Engineer: The target is an ArpU family transcriptional regulator, possibly just one domain of it: MLLFKEANVDKTASNVKEFLTNDYQKLCAIAGANIKSPAISGLPTAPPAGNSKETQITEVMWARDILRIINQSINACSADSRKILLGKMDFEKDYILQNDLGVSHTKFYSMLRFAYNEFADAFEYRGRPLLKNKADLHIYDQ

The starting nanobody, numbered sequentially, is: EVQLVESGGGLVQAGGSLRLSCVASGITVRTSLIAWYRQPPGNERDWVATIYFSRITYADSVKGRFTVSRDNAKNTLYLQMNSLEPEDTATYYCWDVIKDIWGQGTLVTVSS

Predicted complex (target, then binder):
């Protein structure tokens, strides 16, 4: 009997890792784009078609909001999870993080998996108003 | 209170080098999205480089000549500028992209 759909912890952790590695990079690139374009405001832009100036400004603000939510979600995690997530995003080697935490190899990877799932929970809650269903990084078994 | 303070600007001859610093307070540079921009005299601000965690991207005009680095203990970003050209003359700014906060800038003048 399945009253509630349960997330797959391992697949969820993998999805969060991909999100924080690849999507975060894309968001940072978008958010860092130059918004100076108001100084070239004379563009005879039709309504948003492709990469119009208005579309670019909206996309930059959208990316900045998501990055803020990601930071808030990391900060909402437990202290050990926070250390792990920040280290992984900085591409610190796992053995360095493990040694800093003072835990066994097995415990470290258990903590890493937990950290990614904790982030998924926090990000879903905080991201839902902006991203709706896309804020849910959990992966469910079929 | 969030503050970004640039320093290290000055006069340098073409082909020379300078290292700029961006000291942050009220934020942690490690977890911030920070960009270097420059504003040549009489012109708009131009993107130079962006750093987020250990990933750094550069404008084509500065690739290979400029290097960004971060010192987490000092909460400071650096912009190492080598092989400077007169076209690099500008006021250089660091910018917290997420909080939309700019430093005051530091002037770099490259003479021929």
């Amino acid at each position: 009997m399945l009253l509630f759909k349960e997330a797959n912890v391992d697949k969820t952790a993998s999805n969060v890792k991909e999100f924080l590695t690849n999507d975060y990079q894309k968001l940072c690139a978008i958010a860092g784009a130059n918004i100076k374009s108001p100084a070239i405001s004379g563009l005879p832009t039709a309504p948003p078609a492709g990469n119009s100036k208005e579309t670019q400004i909206t996309e930059v603000m959208w990316a900045r909001d998501i990055l803020r939510i990601i930071n808030q979600s990391i900060n909402a995690c437990s202290a050990d999870s926070r250390k792990i997530l920040l280290g992984k995003m900085d591409f610190e080697k796992d053995y360095i993080l493990q040694n800093d935490l003072g835990v066994s190899h097995t415990k470290f990877y258990s903590m890493l998996r937990f950290a990614y799932n904790e982030f998924a929970d926090a990000f879903e809650y905080r991201g839902r108003p902006l991203l709706k269903n896309k804020a849910d990084l959990h992966i469910y078994d079929q | 209170e969030v503050q970004l303070v640039e320093s290290g600007g000055g006069l340098v001859q073409a082909g020379g080098s300078l290292r700029l610093s961006c000291v942050a307070s009220g934020i942690t540079v490690r977890t911030s999205l920070i960009a270097w921009y420059r504003q040549p005299p009489g012109n708009e601000r131009d993107w130079v480089a962006t750093i987020y965690f250990s990933r750094i991207t550069y404008a084509d005009s500065v690739k290979g000549r400029f290097t960004v680095s971060r010192d987490n203990a000092k909460n400071t970003l650096y912009l190492q500028m080598n092989s400077l050209e007169p076209e690099d003359t500008a006021t250089y700014y660091c910018w917290d992209v997420i909080k939309d906060i700019w430093g005051q800038g530091t002037l770099v003048t490259v003479s021929s």

Analyst: All structures and binding effects here come from computation rather than measurement.

Engineer: What about Phe53→Leu, Ser54→Tyr and Arg55→Leu in the binder's CDR2? On the target, Phe53 packs against Tyr24, Leu86, Met89 and Asp90, Ser54 hydrogen-bonds to Asp90, and Arg55 contacts Gln25 and Phe91.

Analyst: Predicted affinity falls sharply, and no reliable binding geometry emerges. Losing the serine and arginine hydrogen bonds together may contribute.

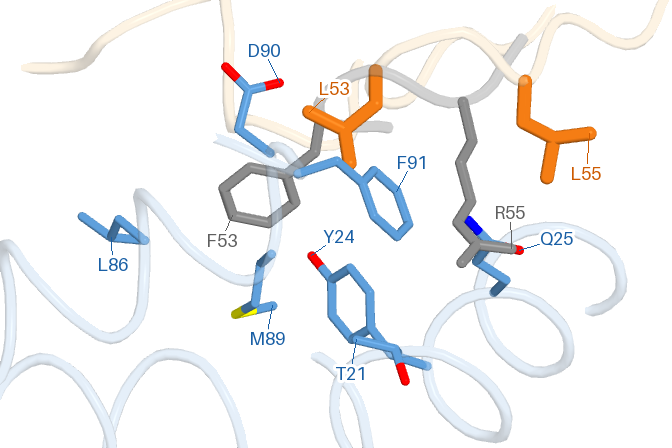
Arg55→Leu and Phe53→Leu near Tyr24, Gln25 and Asp90, with old side chains gray, new ones orange and target residues blue. Each close-up shows one of several predicted models, with close polar atoms joined by dashes; the text follows the consensus of the predictions, so the two can differ.

Engineer: And Ser54→Gly, Trp95→Arg and Asp100→Val? Ser54 bonds to the target's Asp90; in CDR3, Trp95 rests on its Arg64 and Asp100 grazes it.

Analyst: This is expected to hurt badly. The docking is uncertain, but the mutations remove a hydroxyl and could bring two positive charges together.

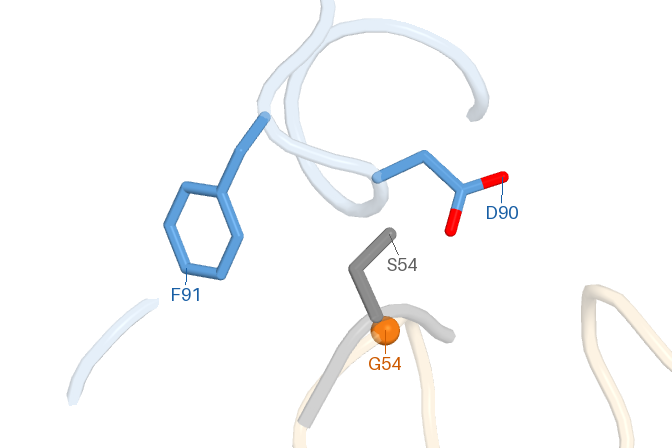
Ser54→Gly, overlaid on the earlier pose, near target Asp90 and Phe91.

Engineer: How about Leu33→Ser, Phe53→Ala and Ile98→Leu? CDR1's Leu33 touches target Cys28, Phe53 covers the patch around Tyr24, and Ile98 meets target Leu67 and Arg68.

Analyst: It comes out far behind in the prediction, without a dependable pose. Two side chains shrink, plausibly giving up nonpolar packing.

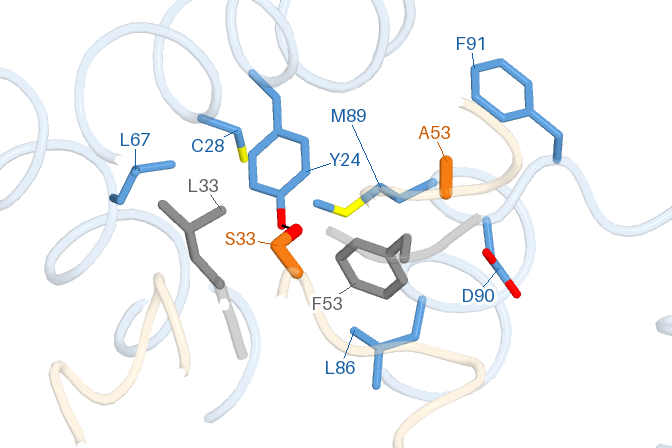
Phe53→Ala and Leu33→Ser near target Tyr24, Cys28 and Met89.

Engineer: Take Thr31→Ile, Tyr52→Phe and Phe53→Met. Thr31 skims target Tyr24, Asn71 and Leu86, while Tyr52, beside Phe53, lies against target Tyr24, Gln25 and Cys28.

Analyst: The candidate underperforms in silico. Its placement is unclear, so contacts offer no explanation.

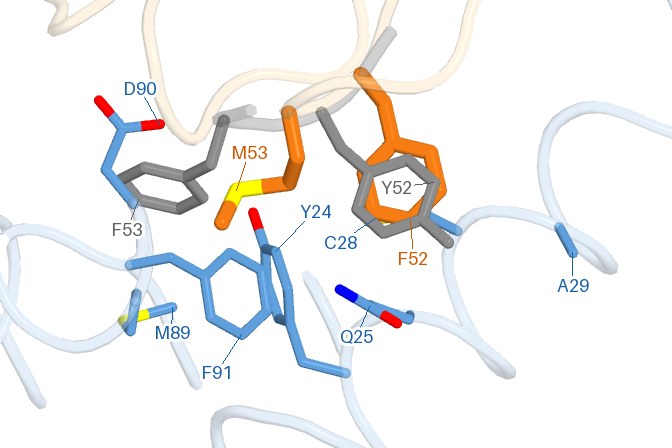
Phe53→Met and Tyr52→Phe near target Tyr24, Gln25 and Met89.

Engineer: What does Phe53→His do alone, at that patch of target Tyr24, Leu86, Met89 and Asp90?

Analyst: Predicted affinity falls. No pose is trustworthy, though a polar ring may suit these largely hydrophobic neighbors poorly.

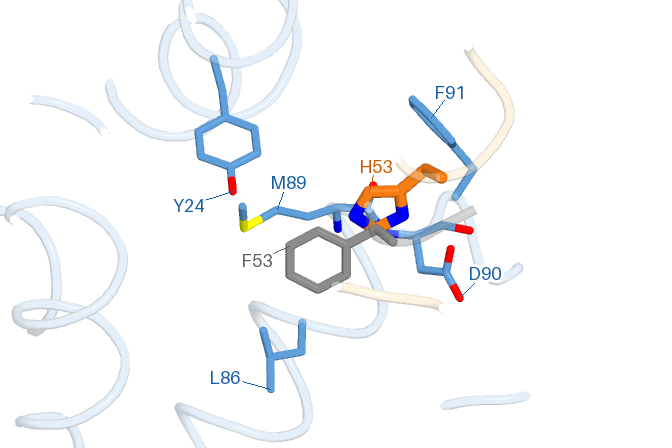
Phe53→His near target Tyr24, Leu86 and Met89.

Engineer: And Phe53→Pro, Arg55→Tyr and Val97→Asp? Besides those CDR2 contacts, Val97 packs on target Ala31 and Gly32, and its backbone bonds to Arg64.

Analyst: This is expected to be a much weaker binder, with no settled pose. Proline may distort CDR2, and aspartate would be costly to bury.

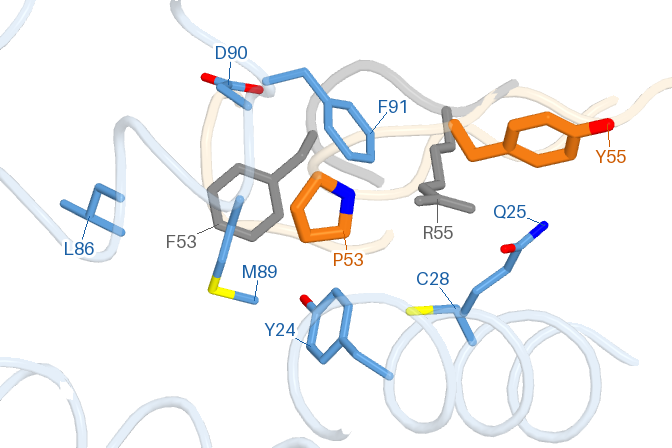
Phe53→Pro and Arg55→Tyr, overlaid on the earlier pose, near target Tyr24, Gln25 and Phe91.

Engineer: Consider Leu33→Ala, Arg55→Lys and Lys99→Arg. Leu33 touches target Cys28, Arg55 hydrogen-bonds to target Gln25, and Lys99 has no lasting partner.

Analyst: Predicted affinity is about level, so the starting design remains the running best. Ala33 still reaches Cys28, Lys55 only brushes Gln25, and Arg99 grazes target Arg68 and Asn71. Binder Asp100 now packs against target Arg64. Arg55's bond seems dispensable, unless those gains offset it.

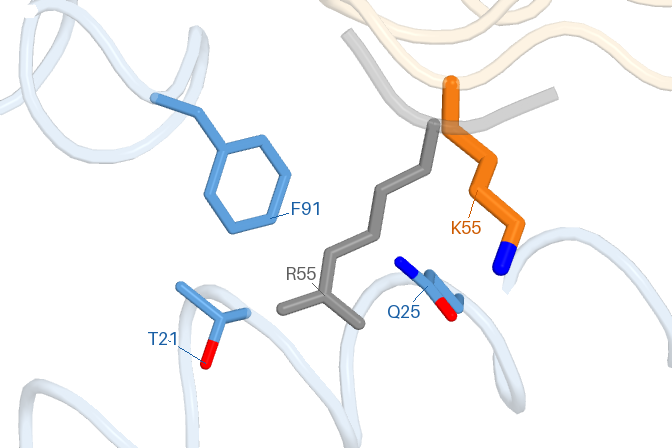
Arg55→Lys near target Gln25 and Phe91.

Engineer: What of Tyr52→Asn, replacing the ring against target Tyr24, Gln25 and Cys28?

Analyst: It comes out ahead in the prediction and becomes the running best. Asn52 keeps packing on Tyr24 and adds a hydrogen bond to it, which probably repays the smaller contact surface in this pose.

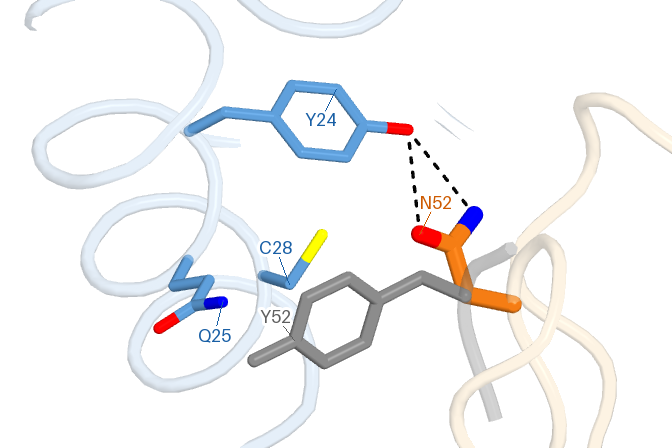
Tyr52→Asn near target Tyr24, Gln25 and Cys28.

Engineer: On that background, what about Thr28→Asn, Phe53→Val and Lys99→Asn? Only Phe53 has steady contacts, around target Tyr24 and Met89.

Analyst: Predicted affinity rises, and all three carry forward. The binder shifts: Asn28 reaches target Leu86, Val53 rests on Asp90, and Asn99 brushes Arg68. Binder Thr31 gains a backbone hydrogen bond with target Tyr24 and packs against Leu86 and Met89, while binder Asn52 leaves Tyr24 and Ser54 loses a backbone bond to Asp90. The smaller valine may let CDR1 settle closer, but no mutation is isolated.

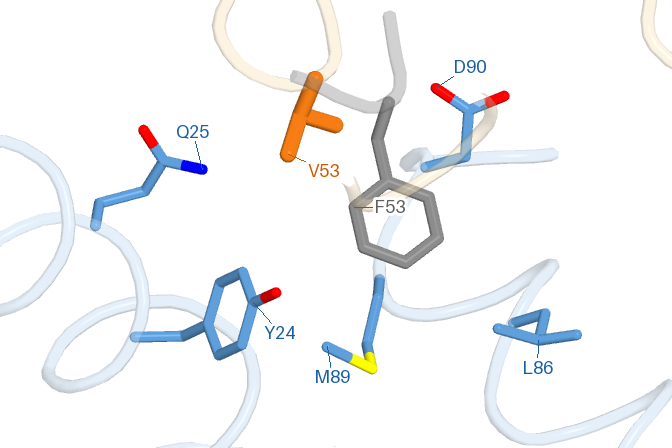
Phe53→Val near target Tyr24, Met89 and Asp90.

Engineer: Then Asn28→Tyr, Asn52→Tyr and Ile98→Val? Asn28 touches target Leu86, Asn52 now bonds to Gln25 and touches Cys28, and Ile98 sits against Leu67 and Arg68.

Analyst: This outperforms the running best in silico and replaces it. Tyr28 packs on Leu86 and target Arg82, hydrogen-bonding to the arginine. The restored Tyr52 covers target Gln25, Cys28 and Ala29, and Val98 keeps isoleucine's contacts, including a backbone bond to Arg68. Binder Val53 gains target Tyr24 and Phe91. The added aromatic surface probably helps, and the preference at position 52 may depend on the pose.

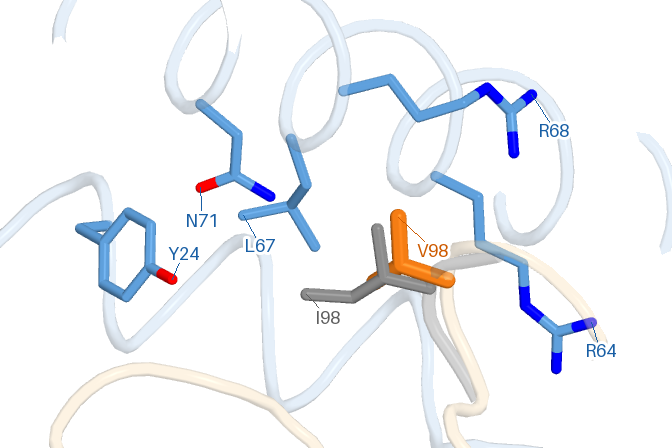
Ile98→Val near target Leu67 and Arg68.

Engineer: How do Tyr28→Val, Arg30→Val and Asp100→Ser fare? Tyr28 holds target Arg82, Arg30 forms salt bridges with target Asp90 and Glu92, and Asp100 is free.

Analyst: They are expected to hurt greatly. Both valines touch target Leu86, but the Arg82 bond and Arg30's salt bridges vanish. Nonpolar packing apparently cannot replace them.

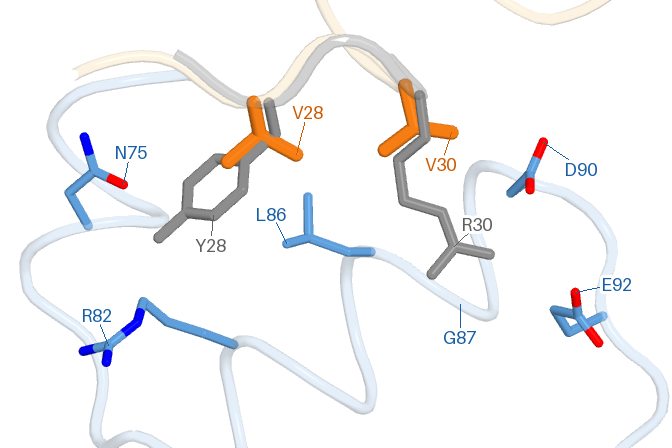
Arg30→Val and Tyr28→Val near target Arg82, Asp90 and Glu92.

Engineer: And Arg30→Gln, Ser32→Val and Val98→Lys? Arg30 pairs with those acids, Ser32 skims target Tyr24, and Val98 meets target Leu67 and Arg68.

Analyst: Predicted affinity falls steeply. Gln30 packs without salt bridges, Val32 still only skims, and Lys98 keeps the backbone bond but brings positive charge near Arg68. Binder Tyr28 also trades its bond with target Arg82 for one with Asn75. Poorer charge matching is a likely cause.

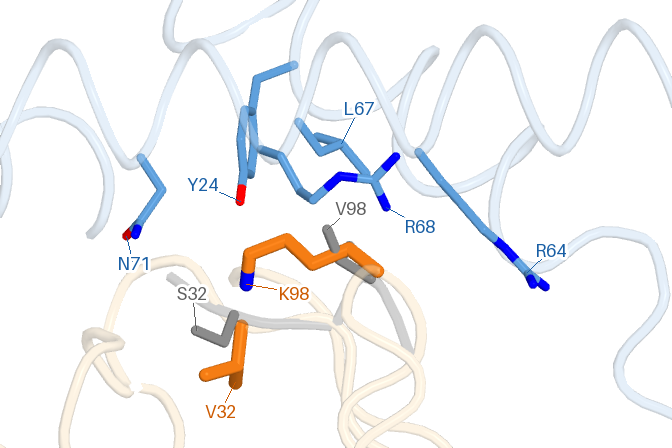
Val98→Lys and Ser32→Val near target Tyr24, Leu67 and Arg68.

Engineer: What about Arg30→Met, Ser32→Arg and Val97→Trp? Arg30 and Ser32 sit as before, and Val97 now packs against target Ile35 and Arg64.

Analyst: The candidate underperforms badly in silico and has no convincing pose. Methionine cannot form salt bridges, and the other two may crowd the interface.

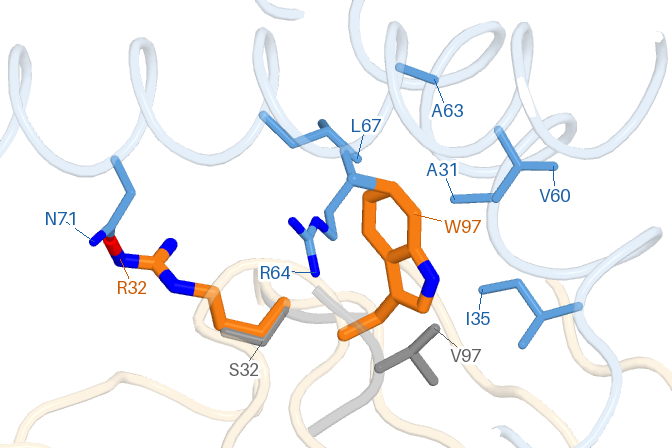
Val97→Trp and Ser32→Arg near target Ile35, Arg64 and Leu67.

Engineer: And Asn99→Val alone, where asparagine just brushes target Arg68?

Analyst: Predicted affinity is essentially unchanged, so Asn99 stays. Valine brushes Arg68 too, though binder Trp47 loses contact with target Ile35. Position 99 seems peripheral.

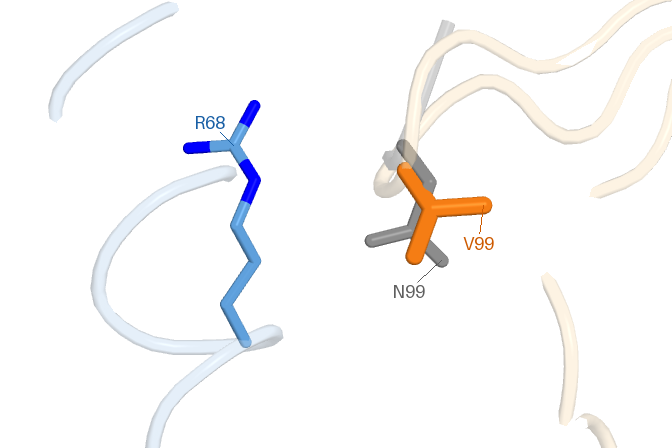
Asn99→Val beside target Arg68.

Engineer: Take Arg30→Val, Leu33→Gln and Val53→Leu. Arg30 bridges the acids, Leu33 now touches target Ala31, and Val53 meets target Tyr24 and Phe91.

Analyst: It comes out well behind in the prediction. Gln33 bonds to the target's Cys28 backbone and Leu53 swaps Phe91 for Met89, but Arg30's salt bridges are gone again, the likeliest cost.

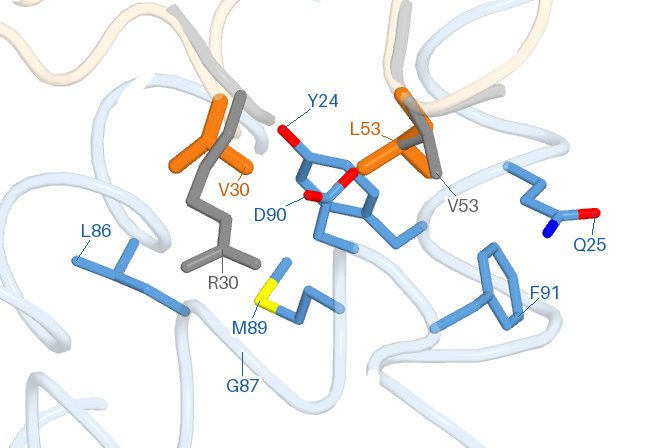
Arg30→Val and Val53→Leu near target Tyr24, Met89 and Asp90.

Engineer: What about Tyr28→Lys, Trp95→Val and Asp100→Ser? Tyr28 contacts target Arg82 and Leu86, Trp95 now lies on target Ile35 and Ile40, and Asp100 has no partner.

Analyst: This is expected to be a far weaker binder. Lys28 keeps only Leu86, perhaps repelled by Arg82, and Val95 loses both isoleucines. Ser100 merely grazes target Arg64. Losing two aromatic contacts probably explains it.

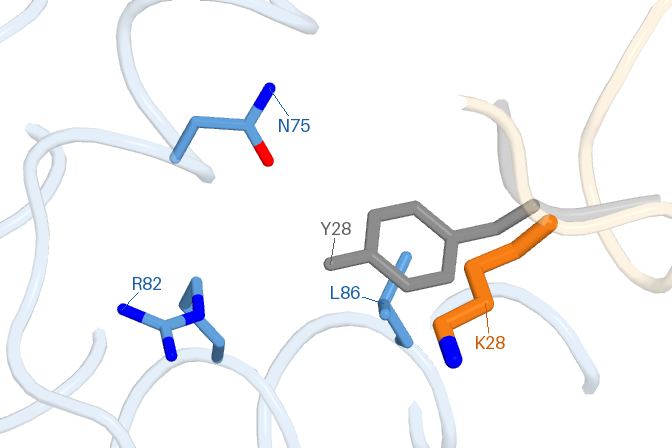
Tyr28→Lys near target Arg82 and Leu86.

Engineer: And Tyr28→Lys with Tyr52→Pro and Val97→Leu? Tyr28 holds target Arg82, Tyr52 spans Gln25, Cys28 and Ala29, and Val97 meets Ile35 and Arg64.

Analyst: Predicted affinity falls a long way, and the pose is unresolved. Both tyrosine rings are gone, and proline may strain CDR2.

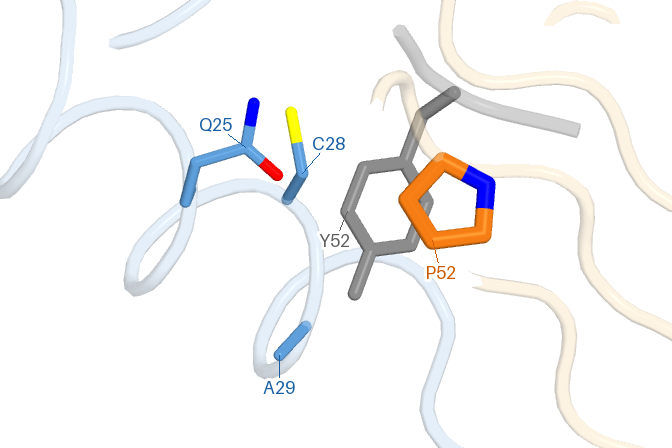
Tyr52→Pro near target Gln25, Cys28 and Ala29.

Engineer: How about Leu33→Ala, Tyr52→Val and Val98→Tyr? Leu33 touches target Ala31, Tyr52 lies along the same helix, and Val98 meets target Leu67 and Arg68.

Analyst: It underperforms heavily in silico, with no reliable placement. Two positions lose bulk while tyrosine may overfill the third, but their effects cannot be separated.

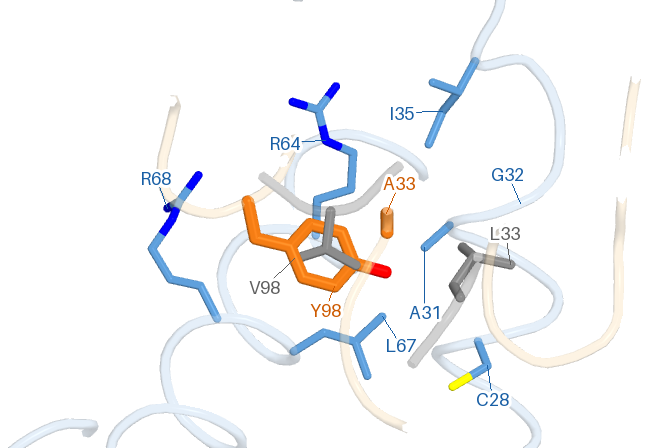
Val98→Tyr and Leu33→Ala near target Ala31, Leu67 and Arg68.

Engineer: Which design is best overall?

Analyst: The one with Thr28→Tyr, Phe53→Val, Ile98→Val and Lys99→Asn relative to the start. It is expected to be a much stronger binder, and its interface is predicted with confidence: EVQLVESGGGLVQAGGSLRLSCVASGIYVRTSLIAWYRQPPGNERDWVATIYVSRITYADSVKGRFTVSRDNAKNTLYLQMNSLEPEDTATYYCWDVVNDIWGQGTLVTVSS

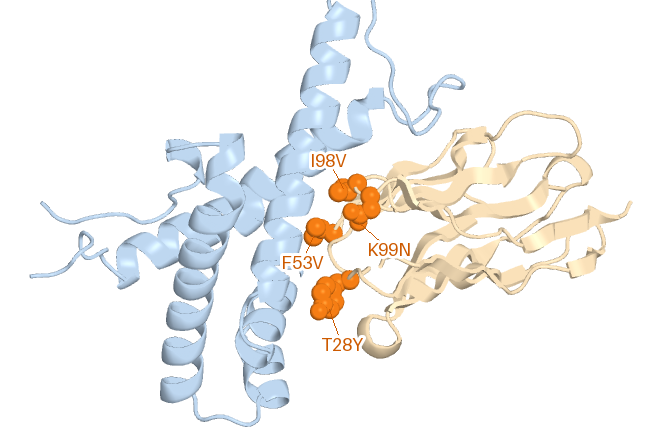
The final complex, target pale blue and binder pale orange, with side chains that differ from the start as orange spheres.

Engineer: What does this target want from a binder?

Analyst: The predictions favor positive charge at its acidic patch: binder Arg30 pairs with target Asp90 and Glu92, and framework Arg70 and Asn72 also engage Asp90. They favor tyrosine at binder position 28, against target Arg82 and Leu86, and in this pose at 52, along the helix bearing target Gln25 and Cys28. A compact valine at 53 meets target Tyr24 and Phe91, while binder Thr31 packs against target Leu86 and Met89.

Elsewhere they favor hydrophobic packing: binder Trp47, Trp95 and Val97 around target Ile35, and Val98 against target Leu67 and Arg68. Position 99 looks tolerant.

They disfavor neutralizing Arg30, removing Tyr28 or Trp95, putting proline in CDR2, and placing charge or large rings at 97 and 98. Those warnings rest on combined mutations, so individual blame remains uncertain.